# Fitting a Minibinder to an ArsR/SmtB Metalloregulator

An exposed isoleucine, flanked by arginines, marks this site on an ArsR/SmtB family metalloregulatory transcription factor from an unclassified Paracoccus. The binder is a helical protein of 89 residues. Every structure and outcome here comes from computation rather than experiment.

Target sequence: MSGSEGIARFSLGALLFGRMSPAGLDIPTAQADPAARSAAIEEAANIFKTLGHEGRLLILCHLAQGERSVGELEGMLDARQSAVSQQLARLRIEGLVTARRDGKTIYYSLRDPRIGELLMCYARIFGNSQDRPA

Starting binder: DDDDDEEKEEKKEELKEKAKDALEEVKEKYDEKREKADDKDERYAVQFDGQEAMEDAARKFIEEHGDELDREDILDIIIDVFYSLIGAQ

Predicted structure:
Amino acid sequence: MSGSEGIARFSLGALLFGRMSPAGLDIPTAQADPAARSAAIEEAANIFKTLGHEGRLLILCHLAQGERSVGELEGMLDARQSAVSQQLARLRIEGLVTARRDGKTIYYSLRDPRIGELLMCYARIFGNSQDRPA
Amino acid sequence: DDDDDEEKEEKKEELKEKAKDALEEVKEKYDEKREKADDKDERYAVQFDGQEAMEDAARKFIEEHGDELDREDILDIIIDVFYSLIGAQ
């Protein structure tokens, strides 16, 4: 079978009309209420919009590895402290990270570990496709 | 159309002023507390509490006005106001 014949696992038509997911779509079927399903999709869309910003994505990737202070993130990102603090405030307001104080230092961590799982999945699928171990 | 764009921009300015009023009130409360703090650790604690209070006010603002604009627009407004107030030093 040639790769050009193996159309993507999800045809655009099936995706747009809600039919083709890998076996056993895990959106809970216990959410029979269409309004609850629509709210779940909207929430997911908002998460992806948040991830679609380079600075926020990098911060979240580092926090997936462990708790970090603003100074640690600034060093890891080669970025200004004010820019990192602004993105962290947005991530806190959106509920994706949480903070604690130890003296003058504020430490940030992921509030929802599922974000870390999502980022690991992305890295496994779309990492360096040329060098990525199978 | 162009008329919808002008109405949207007017709504953004309206919400920006409301957000500024809400966050300024919280900022002033915690600035006063920080000014009265006796030592550095208390000042850091008050600063942290003030940031949390401003973030809570921002979430409340988003809840109150969440159907007036797209979520991204509301977030952009609130974050811009938040940092304009903190950066006014």

The binder's second helix runs from a target strand and loop, around Arg101 and Lys104, to Arg92 and that isoleucine, Ile93. Its third helix follows the target helix bearing Gln86 and Arg90 and also reaches the target's Lys49. Each trial makes replacements in the template, the best binder so far, which is initially the starting design.

## The two contact helices

Trial 1. What does Gln51Ala + Ile78Arg + Ile79Glu do?

Result: Predicted affinity is far lower. In the template, Ile79 rests against target Arg90, while Gln51 and Ile78 only graze the target. The variant cannot be placed reliably, so its contacts are unknown. Charging two hydrophobic positions may be costly, even with an arginine nearby, but no single replacement can be blamed.

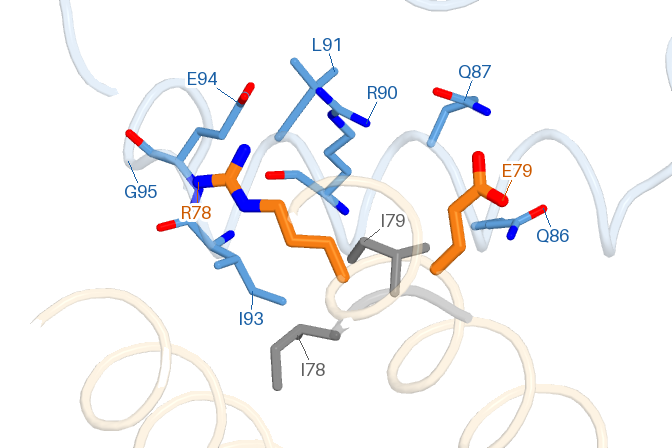
Ile79Glu and Ile78Arg overlaid on the template's pose near Arg90 and Ile93, with old side chains gray, new ones orange and target residues blue. Dashes in these pictures mark polar contacts in a single prediction; the text follows the consensus of the predictions, so the two can differ.

Trial 2. How does Tyr44Gln + Phe48Tyr + Ile78Val fare?

Result: The combination is computed to be unfavorable. Binder position 44 leaves the target's Gly103 and Lys104 for Arg101, which loses its salt bridge to binder Asp41. The new Tyr48 hydrogen-bonds to the backbone of target Ala99 but gives up Ile106. One added hydrogen bond apparently does not repay these losses.

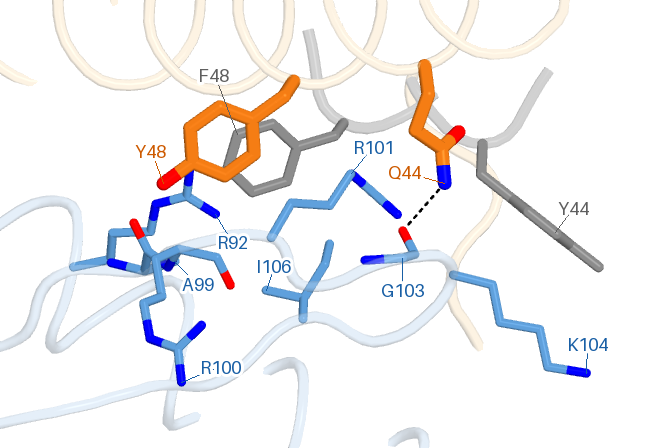
Phe48Tyr and Tyr44Gln beside target Ala99, Arg101, Lys104 and Ile106.

Trial 3. What follows from Ala45Leu alone?

Result: It is predicted to destabilize the complex severely. The binder's alanine just brushes target Arg101, and with leucine no dependable binding arrangement emerges. A light contact need not mean there is room to fill.

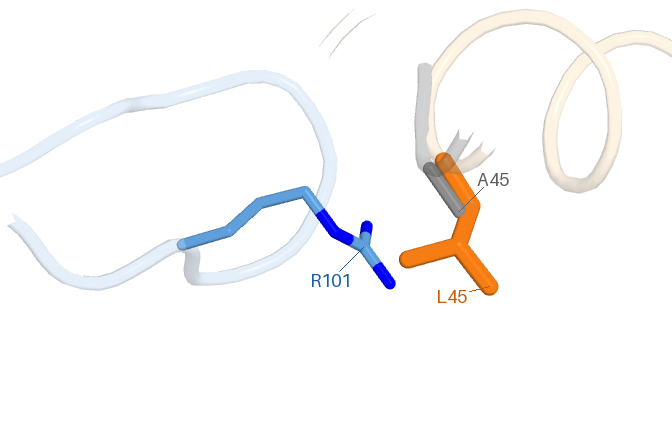
Ala45Leu overlaid on the template's pose, with target Arg101.

Trial 4. Where does Asp41Glu + Glu52Lys + Arg71Phe lead?

Result: Predicted affinity is lower. Glu41 keeps the salt bridge to target Arg101, and Phe71 still meets target Asn46. Lys52, however, cannot pair with target Arg92 as glutamate does, making the charge reversal a plausible, though unisolated, cause.

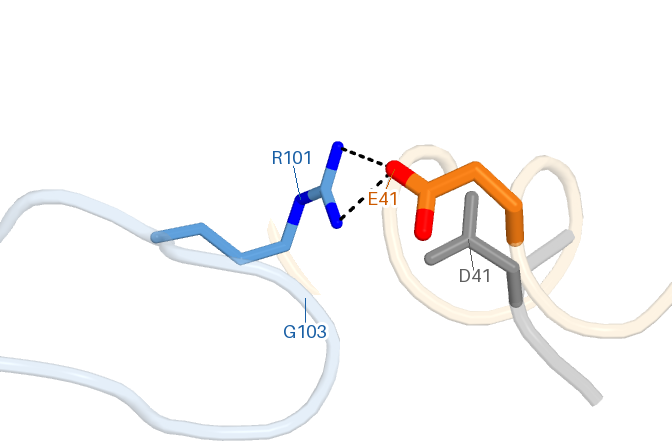
Asp41Glu with target Arg101 and Gly103.

Trial 5. What about Ala45Val?

Result: This replacement is predicted to be harmful. Valine finds no lasting partner, while the binder loses both the Asp41 bridge to target Arg101 and the Arg59 hydrogen bond to the backbone of target Arg92. Its branched side chain, less suited to a helix than alanine, may disturb how this helix sits.

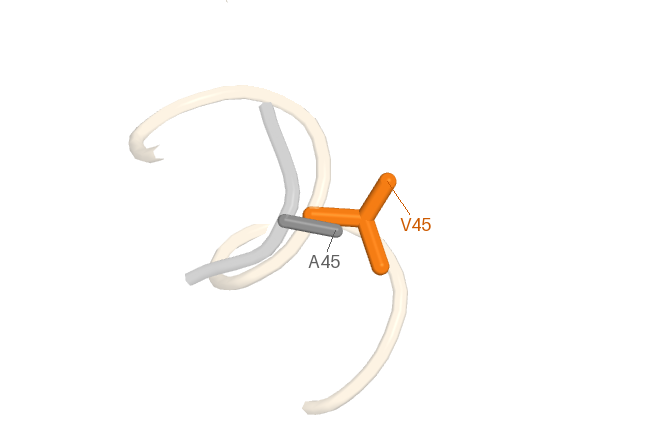
Ala45Val, with the old binder overlaid on the new pose and no target residue close enough to draw.

Trial 6. How does the complex respond to Lys11Phe + Tyr44Arg + Arg59His?

Result: The set is predicted to destabilize it. Arg44 brings positive charge beside target Arg101, whose bridge to binder Asp41 disappears. His59 keeps a hydrogen bond to the target backbone at Ile93 but not at Arg92, perhaps for lack of reach. Binder position 11 makes no steady contact either way.

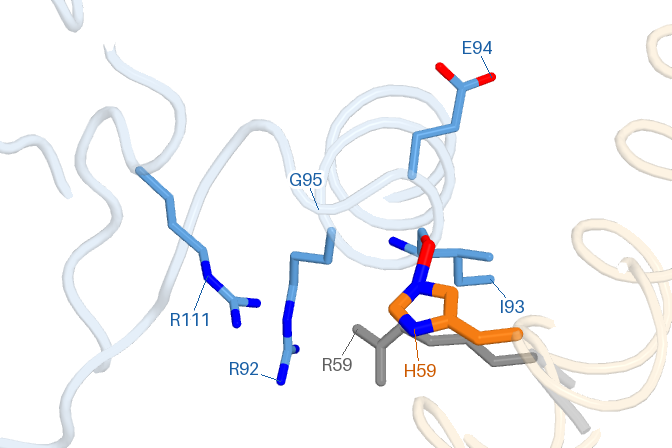
Arg59His near target Arg92, Ile93 and Arg111.

Trial 7. Does Leu75Val change anything?

Result: Yes, predicted affinity falls. Valine still touches target Arg90 and Glu94, but binder Glu72 loses its salt bridge to Arg90. Leucine's extra length probably fits better against the hydrocarbon stems of these charged target residues.

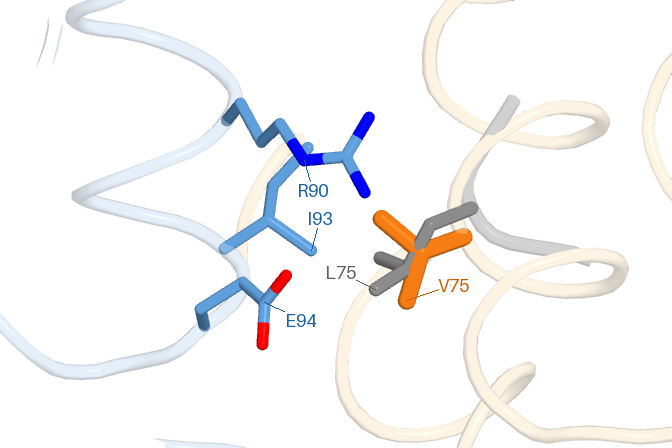
Leu75Val with target Arg90, Ile93 and Glu94.

Trial 8. What comes of Glu52Arg + Glu72Gly + Tyr83Arg?

Result: Together they are computed to be unfavorable. Arg52 now faces target Arg92, Arg83 approaches target Arg90, and Gly72 has no side chain to bridge to Arg90. The binder shifts, and its Phe48 loses part of its hold on the target strand. Repulsion between like charges is a reasonable reading.

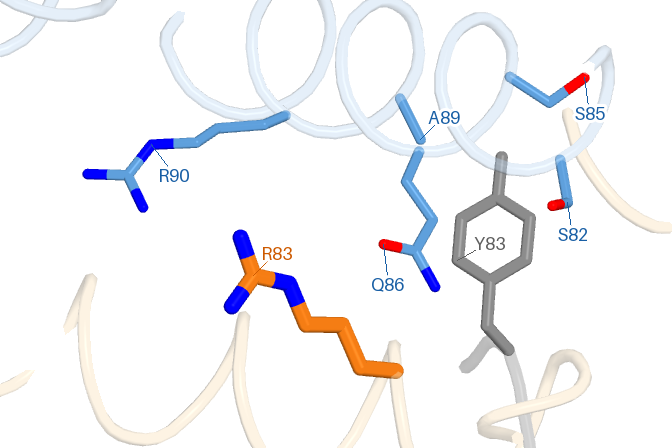
Tyr83Arg near target Ser85, Gln86 and Arg90.

## The second helix, from Arg101 to Arg92 of the target

Trial 9. How does Ala45Ile compare with the template?

Result: Its predicted affinity is lower. Isoleucine does lie against target Arg101, but that arginine's salt bridge to binder Asp41 is lost, as it is with valine. The added hydrophobic contact seems a poor exchange for the charge pair.

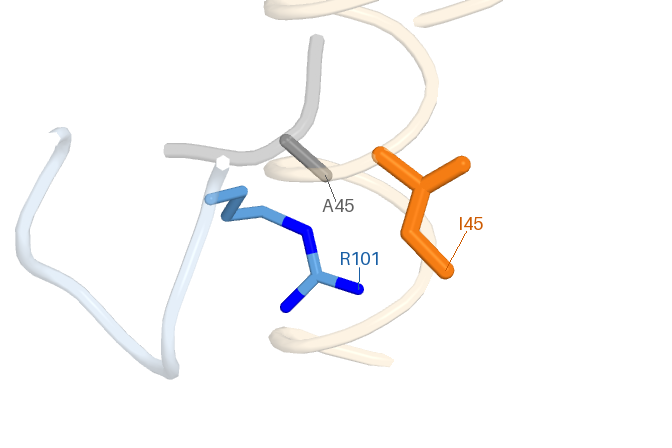
Ala45Ile beside target Arg101.

Trial 10. What is the effect of Glu55Leu?

Result: It is predicted to be harmful. The binder's glutamate does two jobs, lying against target Arg92 and Ile93 while pairing with the arginine's charge. Leucine offers no charge, and the binder adopts a different pose in which position 55 meets target Leu15 and Leu16. An acid here may help set the binder's position.

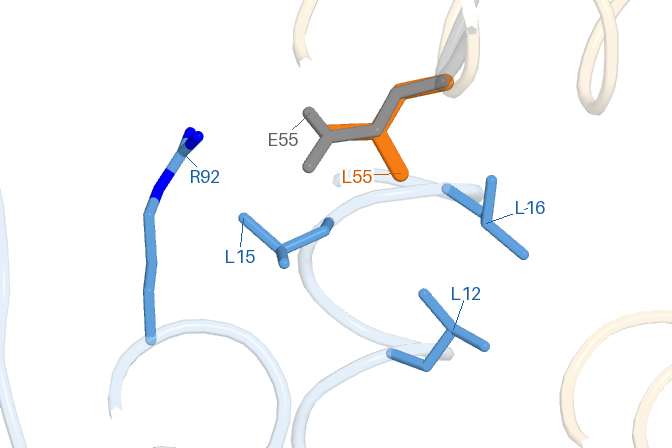
Glu55Leu with target Leu15, Leu16 and Arg92, the old binder overlaid on the new pose.

Trial 11. And Glu42Asp + Ala45Leu + Asp56Lys?

Result: The trio is computed to be unfavorable. The binder docks differently, with Asp42 bridging to target Lys104 and Leu45 contacting target Arg101, Lys104 and Ile106. Lys56 has no steady partner. These local gains do not explain the decline.

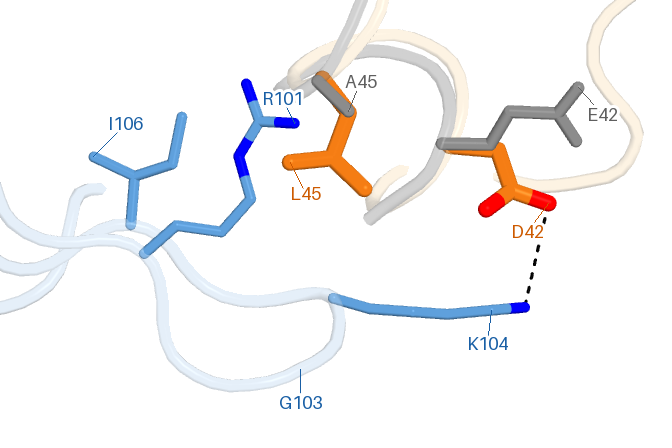
Ala45Leu and Glu42Asp near target Arg101, Lys104 and Ile106, the old binder overlaid on the new pose.

## The strand patch and the third helix

Trial 12. What happens with Phe48Trp + Glu55Asp + Glu72Leu?

Result: Predicted affinity is higher, and this variant becomes the template. Trp48 covers the same target residues as phenylalanine: Ala99, Arg100, Arg101 and Ile106. Asp55 preserves the contacts with target Arg92 and Ile93, salt bridge included, on a shorter side chain. Leu72 stays against target Lys49, giving up a bridge to Arg90 but removing a negative charge near Glu94.

Elsewhere, binder Gln51, Leu75 and Ile79 gain contacts with target Arg92, Ile93 and Ala89, respectively, while binder Arg71 eases away from target Asn46. The helices may be seated more closely, though this trial cannot divide the credit.

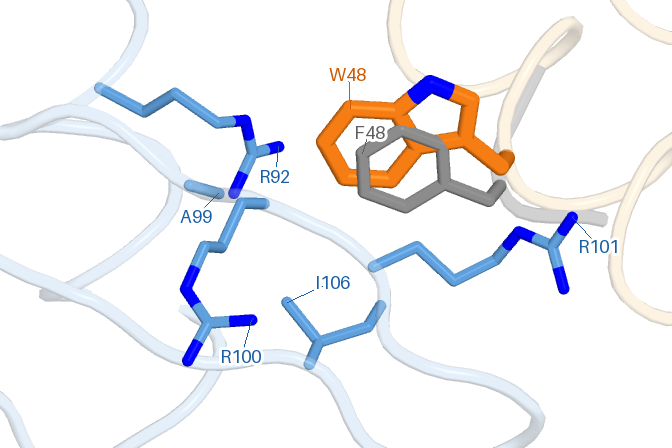
Phe48Trp with target Ala99, Arg100, Arg101 and Ile106.

Trial 13. How does this template take Leu75Asn + Ile79Val + Tyr83Arg?

Result: The set is predicted to be very harmful. The original binder residues line the target helix from Ser85 to Glu94, and the variant has no trustworthy placement. Stripping hydrophobic surface while adding positive charge near target Arg90 probably undermines this whole stretch.

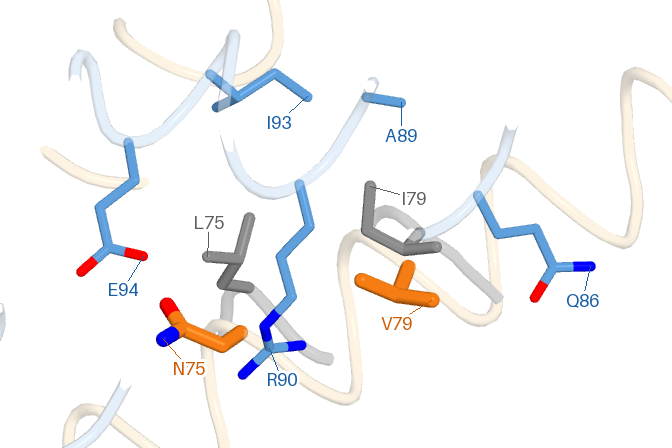
Leu75Asn and Ile79Val overlaid on the template's pose, with target Ala89, Arg90 and Ile93.

Trial 14. What does Leu72Tyr do?

Result: It is predicted to be harmless, with about the same affinity, and the template keeps leucine. Tyrosine maintains contact with target Lys49 and adds a hydrogen bond to target Arg56. That bond may merely replace ones both groups would otherwise make with water.

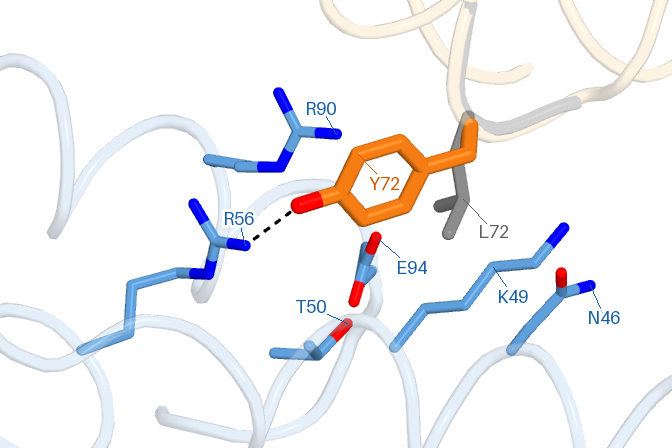
Leu72Tyr near target Lys49 and Arg56.

Trial 15. Where does Tyr44Arg + Gln51Glu + Ile79Glu leave the design?

Result: Predicted affinity drops sharply. In the template, Tyr44 meets target Lys104, Gln51 meets Arg92, and Ile79 meets Ala89 and Arg90. Although the new glutamates could in principle pair with those arginines, no convincing complex forms in the model. Ile79Glu is shared with the first trial, which makes it a suspect without isolating it.

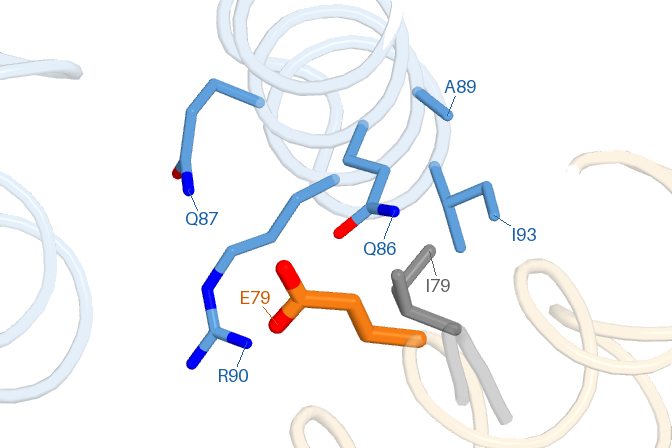
Ile79Glu overlaid on the template's pose, with target Gln86, Ala89 and Arg90.

Trial 16. What of Gln51Glu + Arg71Met + Leu72Tyr?

Result: This combination is computed to be strongly unfavorable. The binder's placement is too uncertain to yield contacts. Since Leu72Tyr alone is neutral, suspicion falls on changing Gln51, which lies against target Arg92, or Arg71, which skims target Asn46, or on the replacements acting together.

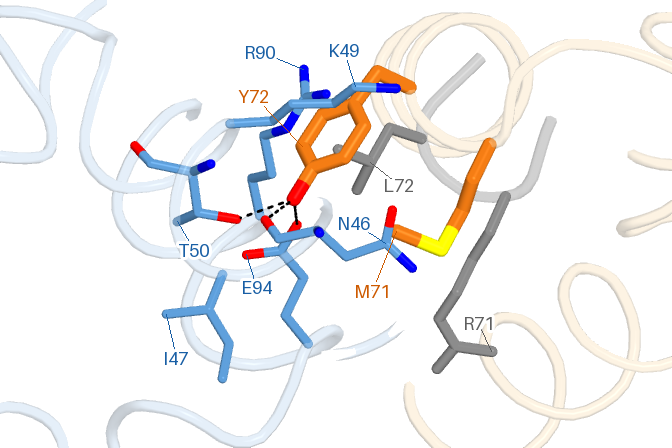
Leu72Tyr and Arg71Met near target Asn46 and Lys49.

Trial 17. How does Ala45Leu behave in the current template?

Result: Once more, predicted affinity is far lower. Alanine still only grazes target Arg101, and the leucine variant again finds no reliable seat. The same response in two backgrounds suggests that bulk here interferes with the fit around that arginine.

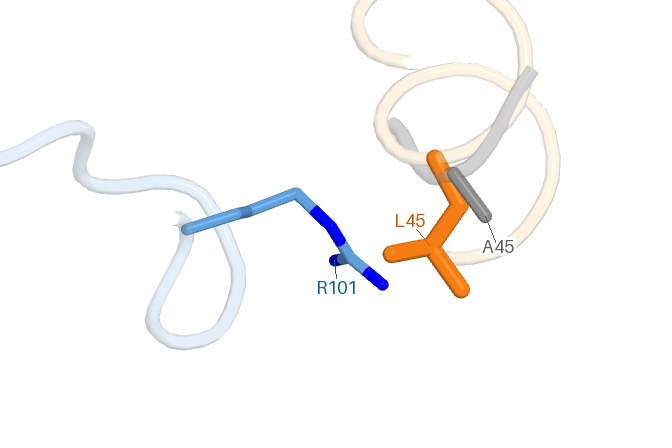
Ala45Leu beside target Arg101, overlaid on the template's pose.

Trial 18. What happens with Trp48Phe?

Result: It is predicted to stabilize the complex, and the variant becomes the template. Phenylalanine touches the same target strand residues, and binder Tyr44 regains target Gly103, so the smaller ring may let its neighbor settle against the loop. This reversal also indicates that the gain in trial 12 comes from Glu55Asp, Glu72Leu or both.

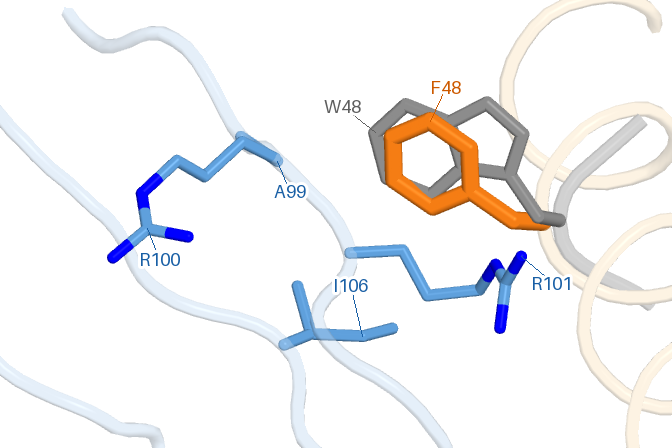
Trp48Phe with target Ala99, Arg100, Arg101 and Ile106.

Trial 19. How does Arg43Lys + Asp55Glu + Ile79Phe fare?

Result: It is predicted to destabilize the complex greatly. Lys43 makes no steady contact, and Glu55 retains the bridge to target Arg92. Phe79 reaches target Ile93 but leaves Gln86, and the binder shifts. Its Glu42 gains a bridge to target Lys104, but its Asp41 loses Arg101, and its Tyr44 trades the target loop for a hydrogen bond to Glu74. Larger side chains at 55 and 79 may push the helices out of position.

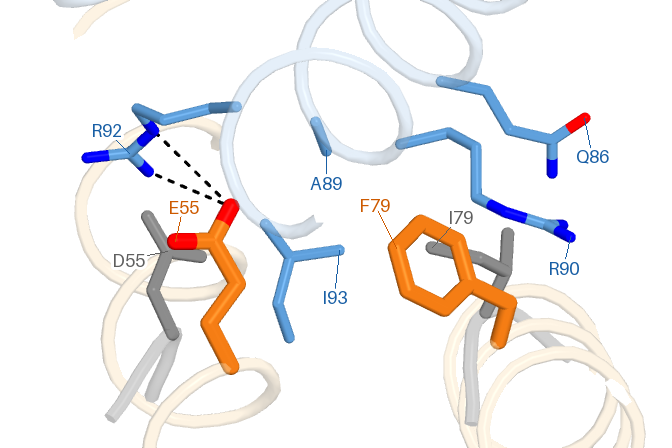
Ile79Phe and Asp55Glu near target Ala89, Arg90, Arg92 and Ile93.

## The whole interface

The best design is the template from trial 18. It differs from the start only by Glu55Asp + Glu72Leu, yet its predicted affinity is far higher, and its interface is modelled with confidence.

Final binder: DDDDDEEKEEKKEELKEKAKDALEEVKEKYDEKREKADDKDERYAVQFDGQEAMDDAARKFIEEHGDELDRLDILDIIIDVFYSLIGAQ

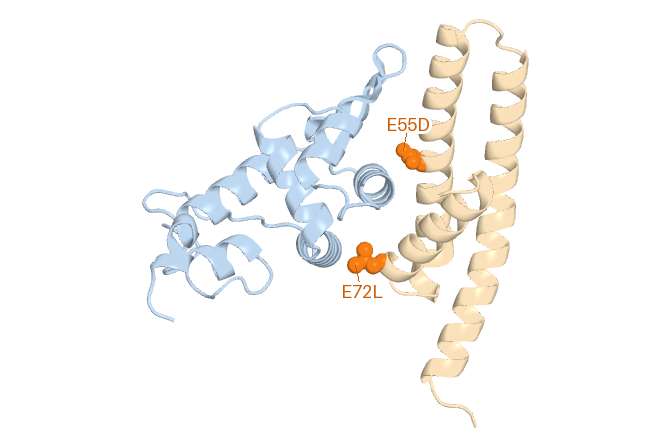
The final complex, with the target pale blue, the binder pale orange and the side chains changed from the start as orange spheres.

What does this target want from a binder? The predictions favor acids facing its basic residues: binder Asp41, Asp55, Asp70 and Asp76 pair with target Arg101, Arg92, Lys49 and Arg90, respectively. They also favor aromatic contact at one end, with binder Tyr44 on the loop and Phe48, in preference to tryptophan, on the strands.

Around target Arg92 and Ile93, the favored binder offers a neutral Gln51, a small Ala58 and a long Arg59 that hydrogen-bonds to the backbone. Its third helix lays Leu75, Ile79 and Tyr83 along the target helix, while leucine and tyrosine serve about equally at position 72.

The predictions argue against enlarging binder Ala45, shortening Leu75 or exchanging the acid at 55 for leucine. Less directly, because these replacements come only in combinations, they discourage positive charge at binder positions 44, 52 and 83 and the replacement of Gln51 or Ile79.